User: The target is a bacterial NAD-dependent epimerase/dehydratase domain-containing protein.

Target sequence: MAADARVALVAGATGLVGREILARLLADKSWSAVHCVGRRKPDSVHPSLVVHLTDSLTEFPAPPVDDVFIALGTTIKVAGSQQAFRAVDFDAVVALARSARAAGATRLGIVSAMGADTESPVFYNRVKGEMEDAVSQLGYNSVVFARPSVLAGDRAVLAQATRPGEQLALVAMRLLKPLIPRNYRVVAAADVAAALVNAVKAGQPGRRVLLSGELQFS

Starting binder: SSAEEEEKMSPEEKFLLRQAMFMIIFFIDFVTKGLKKYKKEGGKDMKLKKFLLIIIPLTLIPAYFAKEKFGDPNVDELLDILKKLFKELEAA

Co-folded model of the target and the binder:
């Protein structure tokens, strides 16, 4: 019965992890249609892909979908302020998840961050933690958070330091690195995407958090 | 302005910045939790206090480097937090 095929929605499909999520969903027959929403269309071309271009994720009425994948994110530098960062990493995420829930979605997967904690002294970590709590209360049957630490997107550059200031920083980072648990180490964006997609596909009821170690074994 | 600076950064520089920012944020959380533990246990574990007082300057170094090299305004918040943690730990 092909009638068990599901419909997915992806936000952030042009980003580092989001592009890998989109590619996986399009390649998997479990999803008969994959909607993506954002300001720019993805590079992918596929019969199952439905592109929604919008300037506002907070005002986007989600189409009927079963599974939601949100890989939105910015830095405070790119956003220009803490307020602008929150608009993307909290307001847009929560609004989109709420809209999709109202449209029938039952499973949610979100790329969050390793420091997500509502009580963190770091603004970035507080916003991520508050986002996780907010979407967990929207009535999804299954909610999965991937909390990657450092995404591998390009080559390592540590051996290329040539200035004294750069060398001092690299030495300090080397001295600090052994204190970081192996679960917090670099993880490939493709591995994050695979783990998140697999966990959403499994649909275990409740809230689940995937840390870097679990992301590496997708 | 920030978008122009990001477009000119090499992939290697972007990766280095991401690594530095992660380590700074991780060790802020590490020291914050360590300070809470130190205070909860009565302020007696001088080995823990000394250890945390070493971690903060080691974390400040890559933070100042990230500010100087990349001009990332997010680093100002992190520097302020690290400095406050250092003062609070010294006073404890």

Expert: Every structure here, and every verdict on binding, is computed rather than measured.

User: Binder Ile61, in helix 3, rests against target Leu168 and Ala172. Tighter or looser binding after Ile61Trp?

Expert: Looser, by prediction, so the starting binder remains the running best. This candidate cannot be placed reliably, leaving its contacts unknown. Tryptophan may be too bulky to sit against that target helix.

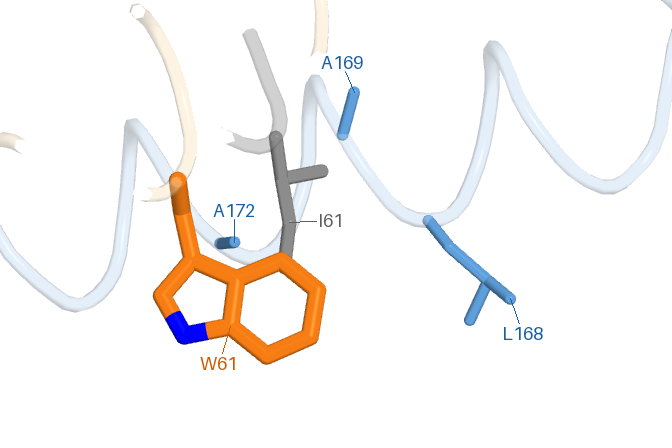
Ile61Trp, with the old side chain gray, the new one orange, and target Leu168, Ala169 and Ala172 blue. These views use one predicted model apiece and draw its polar contacts as dashes; only those that persist from model to model count as bonds in the text.

User: Binder Pro73, in helix 4, has no lasting target contact. Could you tell me whether Pro73Asp makes a weaker binder?

Expert: Not weaker, just equivalent in the predictions, so proline stays. Aspartate finds no steady partner either. Elsewhere, binder Phe22 meets target Met114 and binder Lys36 pairs with target Glu119, without evident benefit.

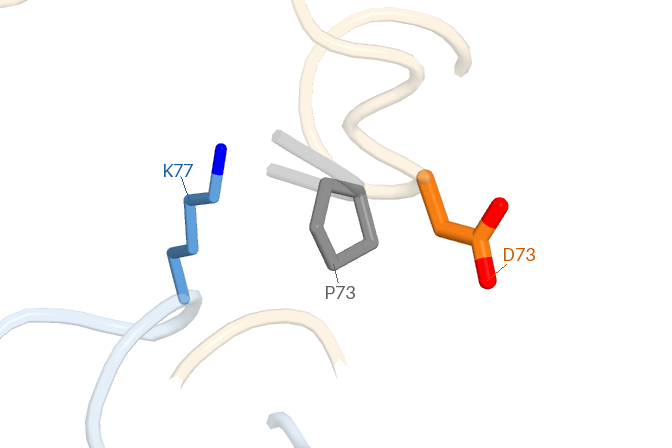
Pro73Asp, shown with target Lys77.

User: Binder Glu6, in helix 1, only grazes target Val78. Is Glu6Tyr predicted to strengthen or weaken binding?

Expert: To strengthen it greatly, making this candidate the running best. Tyrosine lies against target Lys77 and Val78, while binder Leu16 reaches target Leu158. The ring probably covers the valine and the lysine's hydrocarbon stem better than glutamate can.

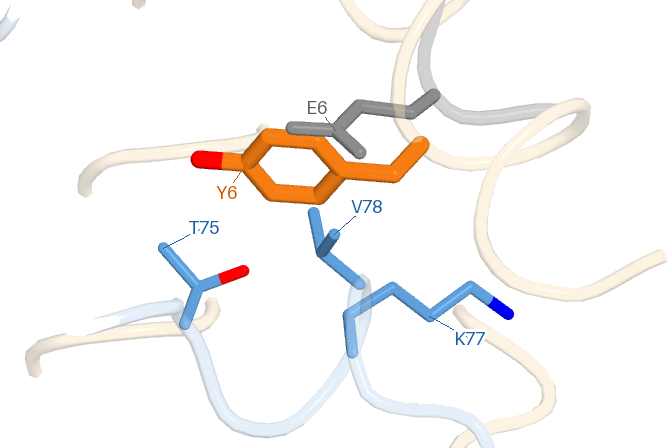
Glu6Tyr with target Thr75, Lys77 and Val78.

User: With binder Tyr6 now against target Lys77 and Val78, what happens if we go with Tyr6Thr?

Expert: Predicted binding gets much weaker, so tyrosine stays. Threonine makes no stable contact, probably because it is too short. Binder Glu5 also loses its salt bridge to target Lys77, and binder Leu16 leaves target Leu158.

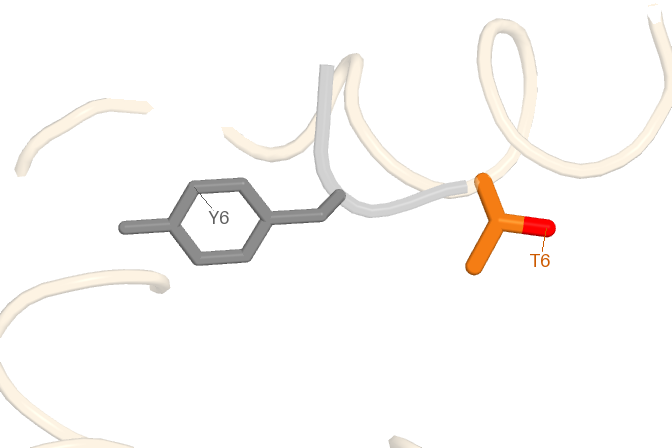
Tyr6Thr, with the earlier binder superimposed on the new pose.

User: Binder Phe26, in helix 2, touches target Ile180, Pro181 and Tyr184. Rank Phe26Tyr against the running best: which binds more strongly?

Expert: Neither; they look equivalent as modelled, and phenylalanine stays. Tyrosine keeps the same partners, suggesting the ring matters and the hydroxyl adds little. Binder Leu16 and Ile61 lose touch with target Leu158 and Ala169, respectively.

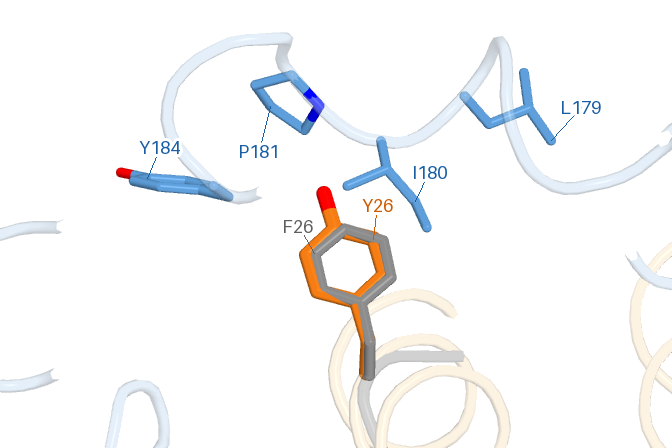
Phe26Tyr with target Leu179, Ile180, Pro181 and Tyr184.

User: Binder Ile25, in helix 2, leans on target Val122. If Ile25Arg were made, would the binder lose grip?

Expert: No, its predicted grip would tighten greatly, and this becomes the running best. Arginine contacts target Val122 and Tyr124. Binder Asp29 gains hydrogen bonds to target Ser120 and Asn125, and binder Pro73 meets target Ile76, though binder Met23 leaves target Lys177. Arginine's long stem may preserve nonpolar packing while its charge suits the aromatic ring and the binder's nearby Asp29.

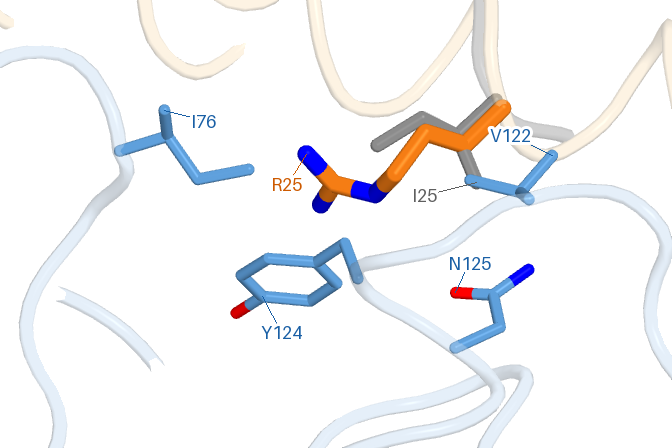
Ile25Arg with target Ile76, Val122, Tyr124 and Asn125.

User: Binder Asn74, in helix 4, touches target Ile76. Tighter or looser after Asn74Glu?

Expert: Tighter, by prediction, so the substitution joins the running best. Glutamate still touches target Ile76, so the contacts don't explain the gain. Its greater preference for helices might contribute.

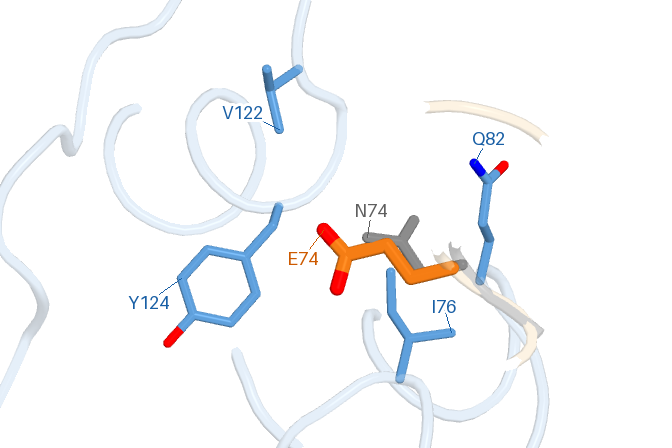
Asn74Glu with target Ile76, Gln82, Val122 and Tyr124.

User: Binder Tyr6 covers target Lys77 and Val78. I wonder whether Tyr6Phe makes a weaker binder.

Expert: Not weaker; computed binding is equivalent, and tyrosine stays. Phenylalanine covers the same residues, which suggests the ring does the work and the hydroxyl is dispensable.

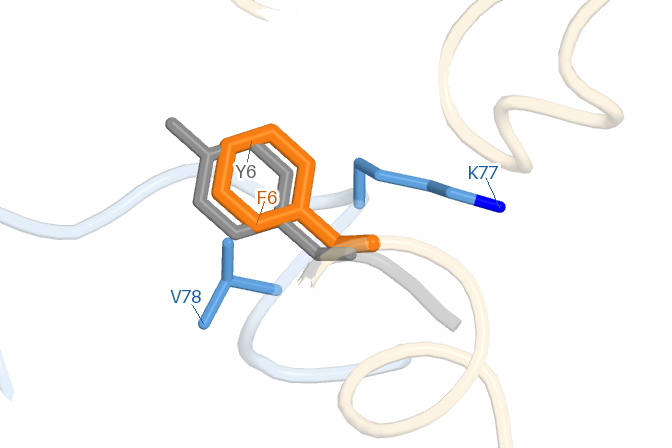
Tyr6Phe with target Lys77 and Val78.

User: Binder Pro62, in helix 3, sits against target Met173. Is Pro62Val predicted to strengthen or weaken binding?

Expert: Neither; predicted binding stays about the same, and proline is retained. Valine touches target Ala172 as well as Met173, but binder Ala20 loses contact with that methionine, perhaps an even trade.

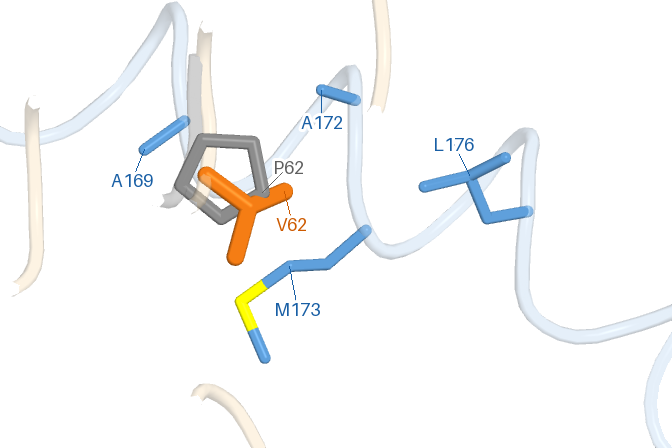
Pro62Val with target Ala169, Ala172, Met173 and Leu176.

User: Binder Glu5, in helix 1, forms a salt bridge with target Lys77. What happens if we go with Glu5Gln?

Expert: Nothing really; modelled binding is roughly unchanged, so glutamate stays. Glutamine hydrogen-bonds to the same lysine, and a neutral polar partner apparently suffices.

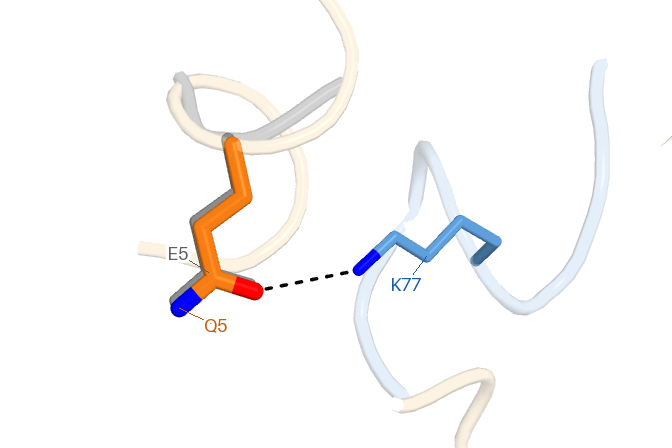
Glu5Gln with target Lys77.

User: Binder Phe27, in helix 2, contacts target Leu176, Leu179 and Ile180. Which binds more strongly, Phe27Leu or the running best?

Expert: Neither; the predictions put them level, and phenylalanine stays. Leucine keeps target Leu176 and Leu179 but misses Ile180. A smaller hydrophobic side chain seems adequate on this greasy patch.

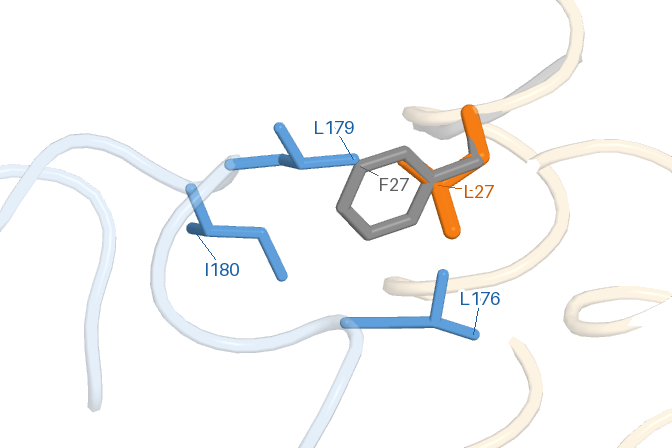
Phe27Leu with target Leu176, Leu179 and Ile180.

User: In the running best, binder Leu16 in helix 2 just brushes target Leu170 and Met173. Would Leu16Phe cost it any grip?

Expert: No, its expected grip stays the same, so leucine remains. Phenylalanine settles more fully against those residues, but closer contact here brings no evident advantage.

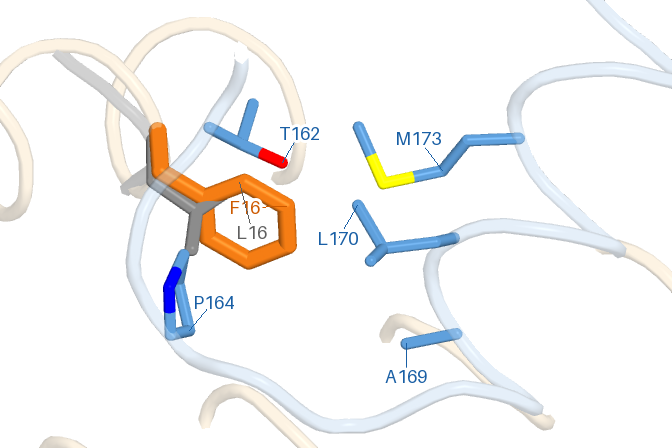
Leu16Phe with target Thr162, Pro164, Ala169, Leu170 and Met173.

User: Binder Arg25 lies along target Val122 and Tyr124. Tighter or looser after Arg25Trp?

Expert: Far looser, by prediction, so arginine stays. Tryptophan keeps those neighbours, but binder Asp29 now sits near the like charge of target Asp117. Among other shifts, binder Arg18 loses its hydrogen bond to the backbone of target Leu151, and binder Phe15 and Ala20 leave target Val186 and Met173. A bulky, uncharged ring may unsettle how helix 2 sits.

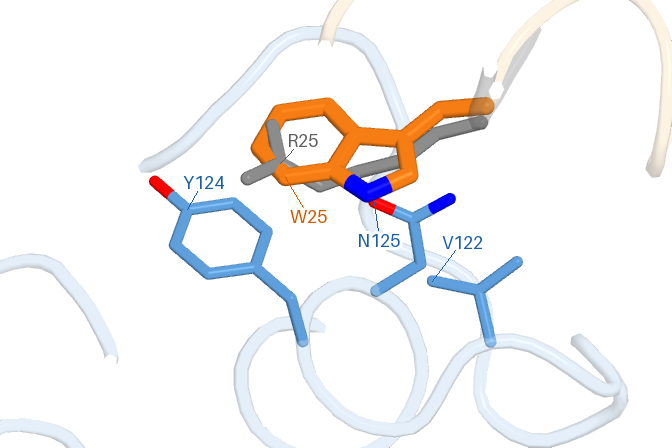
Arg25Trp with target Val122, Tyr124 and Asn125.

User: Binder Ser2, in helix 1, hydrogen-bonds to the backbone of target Lys77. Might Ser2Asn make a weaker binder?

Expert: Not weaker, just equivalent as computed, and serine stays. Asparagine also hydrogen-bonds to target Lys77 and rests against it and Gly80. Either small polar residue seems to serve.

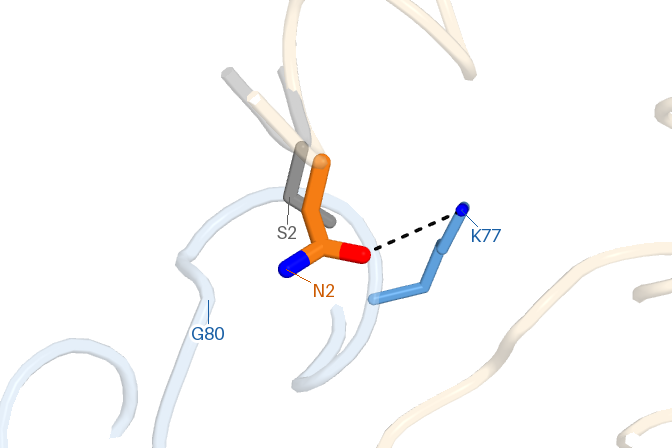
Ser2Asn with target Lys77 and Gly80.

User: Binder Pro11, in helix 2, touches target Asp154. Is Pro11Glu predicted to strengthen or weaken binding?

Expert: Neither; predicted binding holds about level, and proline stays. Glutamate has no steady partner, but binder Glu12 and Phe15 reach target Val157, and binder Leu16 reaches target Ala159, possibly compensating.

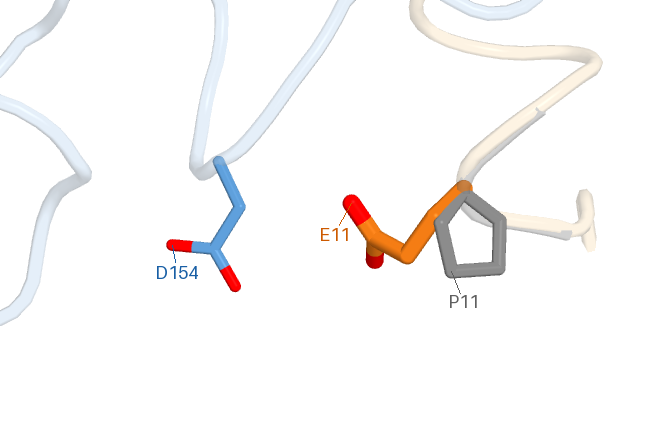
Pro11Glu with target Asp154.

User: Back to binder Arg25, against target Val122 and Tyr124. What happens if we go with Arg25Tyr?

Expert: Predicted binding gets weaker, so arginine is kept. Tyrosine touches the same residues, but binder Phe15, Arg18 and Ala20 lose the same contacts as with tryptophan. New ones, including binder Ile28 against target Pro121, apparently don't make up for that. An aromatic ring seems a poor replacement for a flexible, charged side chain here.

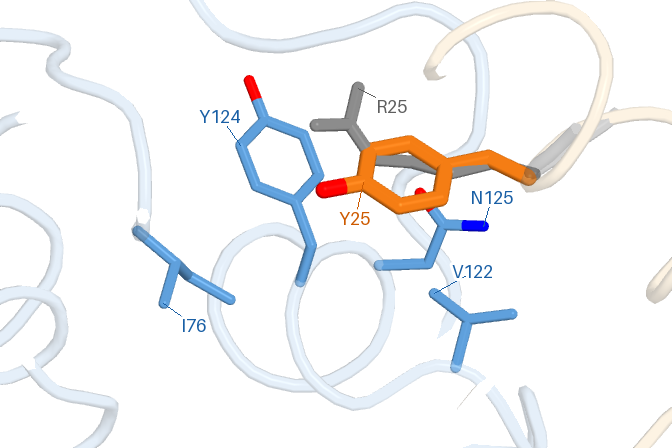
Arg25Tyr with target Ile76, Val122, Tyr124 and Asn125.

User: Binder Phe26 still contacts target Ile180, Pro181 and Tyr184. Now that the binder carries Arg25 and Glu74, how does Phe26Tyr rank against the running best?

Expert: They look equivalent in the predictions, so phenylalanine stays. This time tyrosine holds only target Ile180, and the contacts don't explain why that carries no apparent cost.

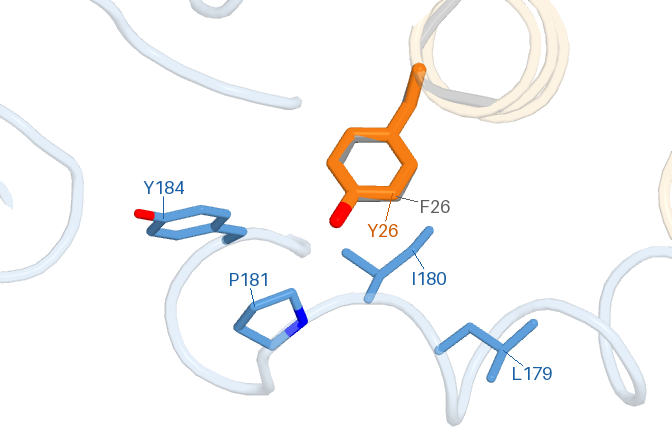
Phe26Tyr with target Leu179, Ile180, Pro181 and Tyr184.

User: Binder Arg25 spans target Val122 and Tyr124. If Arg25Gln were made, would the binder lose grip?

Expert: Yes, its predicted grip would loosen greatly, so arginine stays. Glutamine touches the same residues, but binder Arg18 loses its bond to the backbone of target Leu151, and binder Glu77 loses its hydrogen bond and packing with target Phe123. Since tryptophan, tyrosine and glutamine all reach target Tyr124, arginine's advantage probably lies in its charge and shape rather than that contact alone.

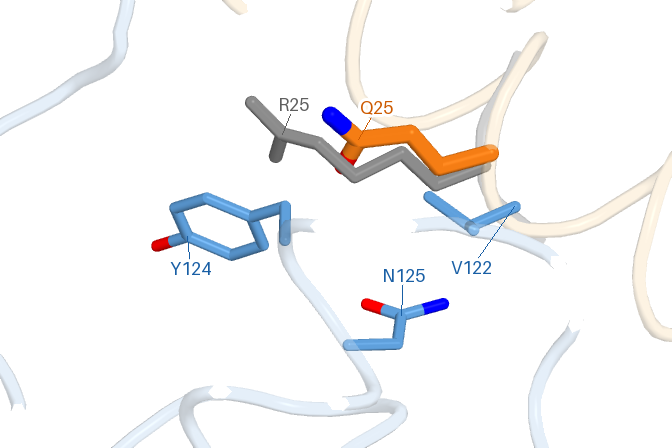
Arg25Gln with target Val122, Tyr124 and Asn125.

User: Which candidate is best overall?

Expert: Glu6Tyr/Ile25Arg/Asn74Glu, which has a confidently modelled interface and is predicted to bind far better than the starting binder.

Its sequence: SSAEEYEKMSPEEKFLLRQAMFMIRFFIDFVTKGLKKYKKEGGKDMKLKKFLLIIIPLTLIPAYFAKEKFGDPEVDELLDILKKLFKELEAA

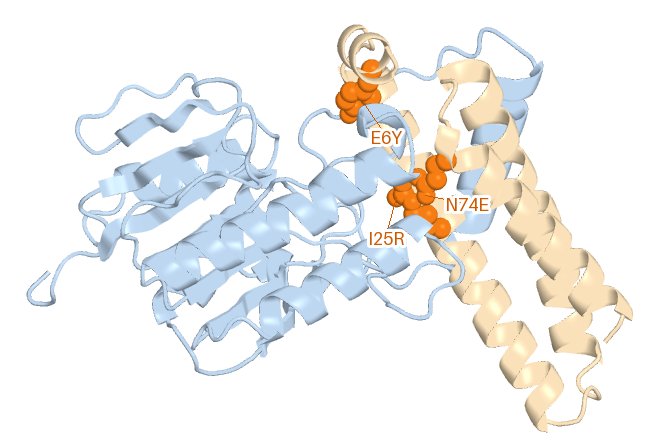
The whole final complex, with the target pale blue, the binder pale orange, and the Glu6Tyr/Ile25Arg/Asn74Glu side chains as orange spheres.

User: What does this target want from a binder?

Expert: The predictions favor an aromatic ring at binder position 6, tyrosine or phenylalanine, over target Lys77 and Val78. They favor arginine at binder position 25, beside target Val122 and Tyr124, and glutamate over asparagine at binder position 74, beside target Ile76.

The modelled interface also has a broad hydrophobic centre, where binder Phe22, Met23, Phe26, Phe27, Ile55 and Leu58 cover a target surface including Met173, Leu176, Leu179, Ile180 and Tyr184. Of those binder positions, only 26 and 27 are varied here, and they tolerate tyrosine and leucine, respectively. Binder positions 2 and 5 accept alternative polar partners for target Lys77, while extra packing at binder positions 16 and 62 brings no predicted gain.

On the binder, the predictions argue against threonine or glutamate at 6, tryptophan at 61, and trading Arg25 for an uncharged residue, whether isoleucine, glutamine, tyrosine or tryptophan.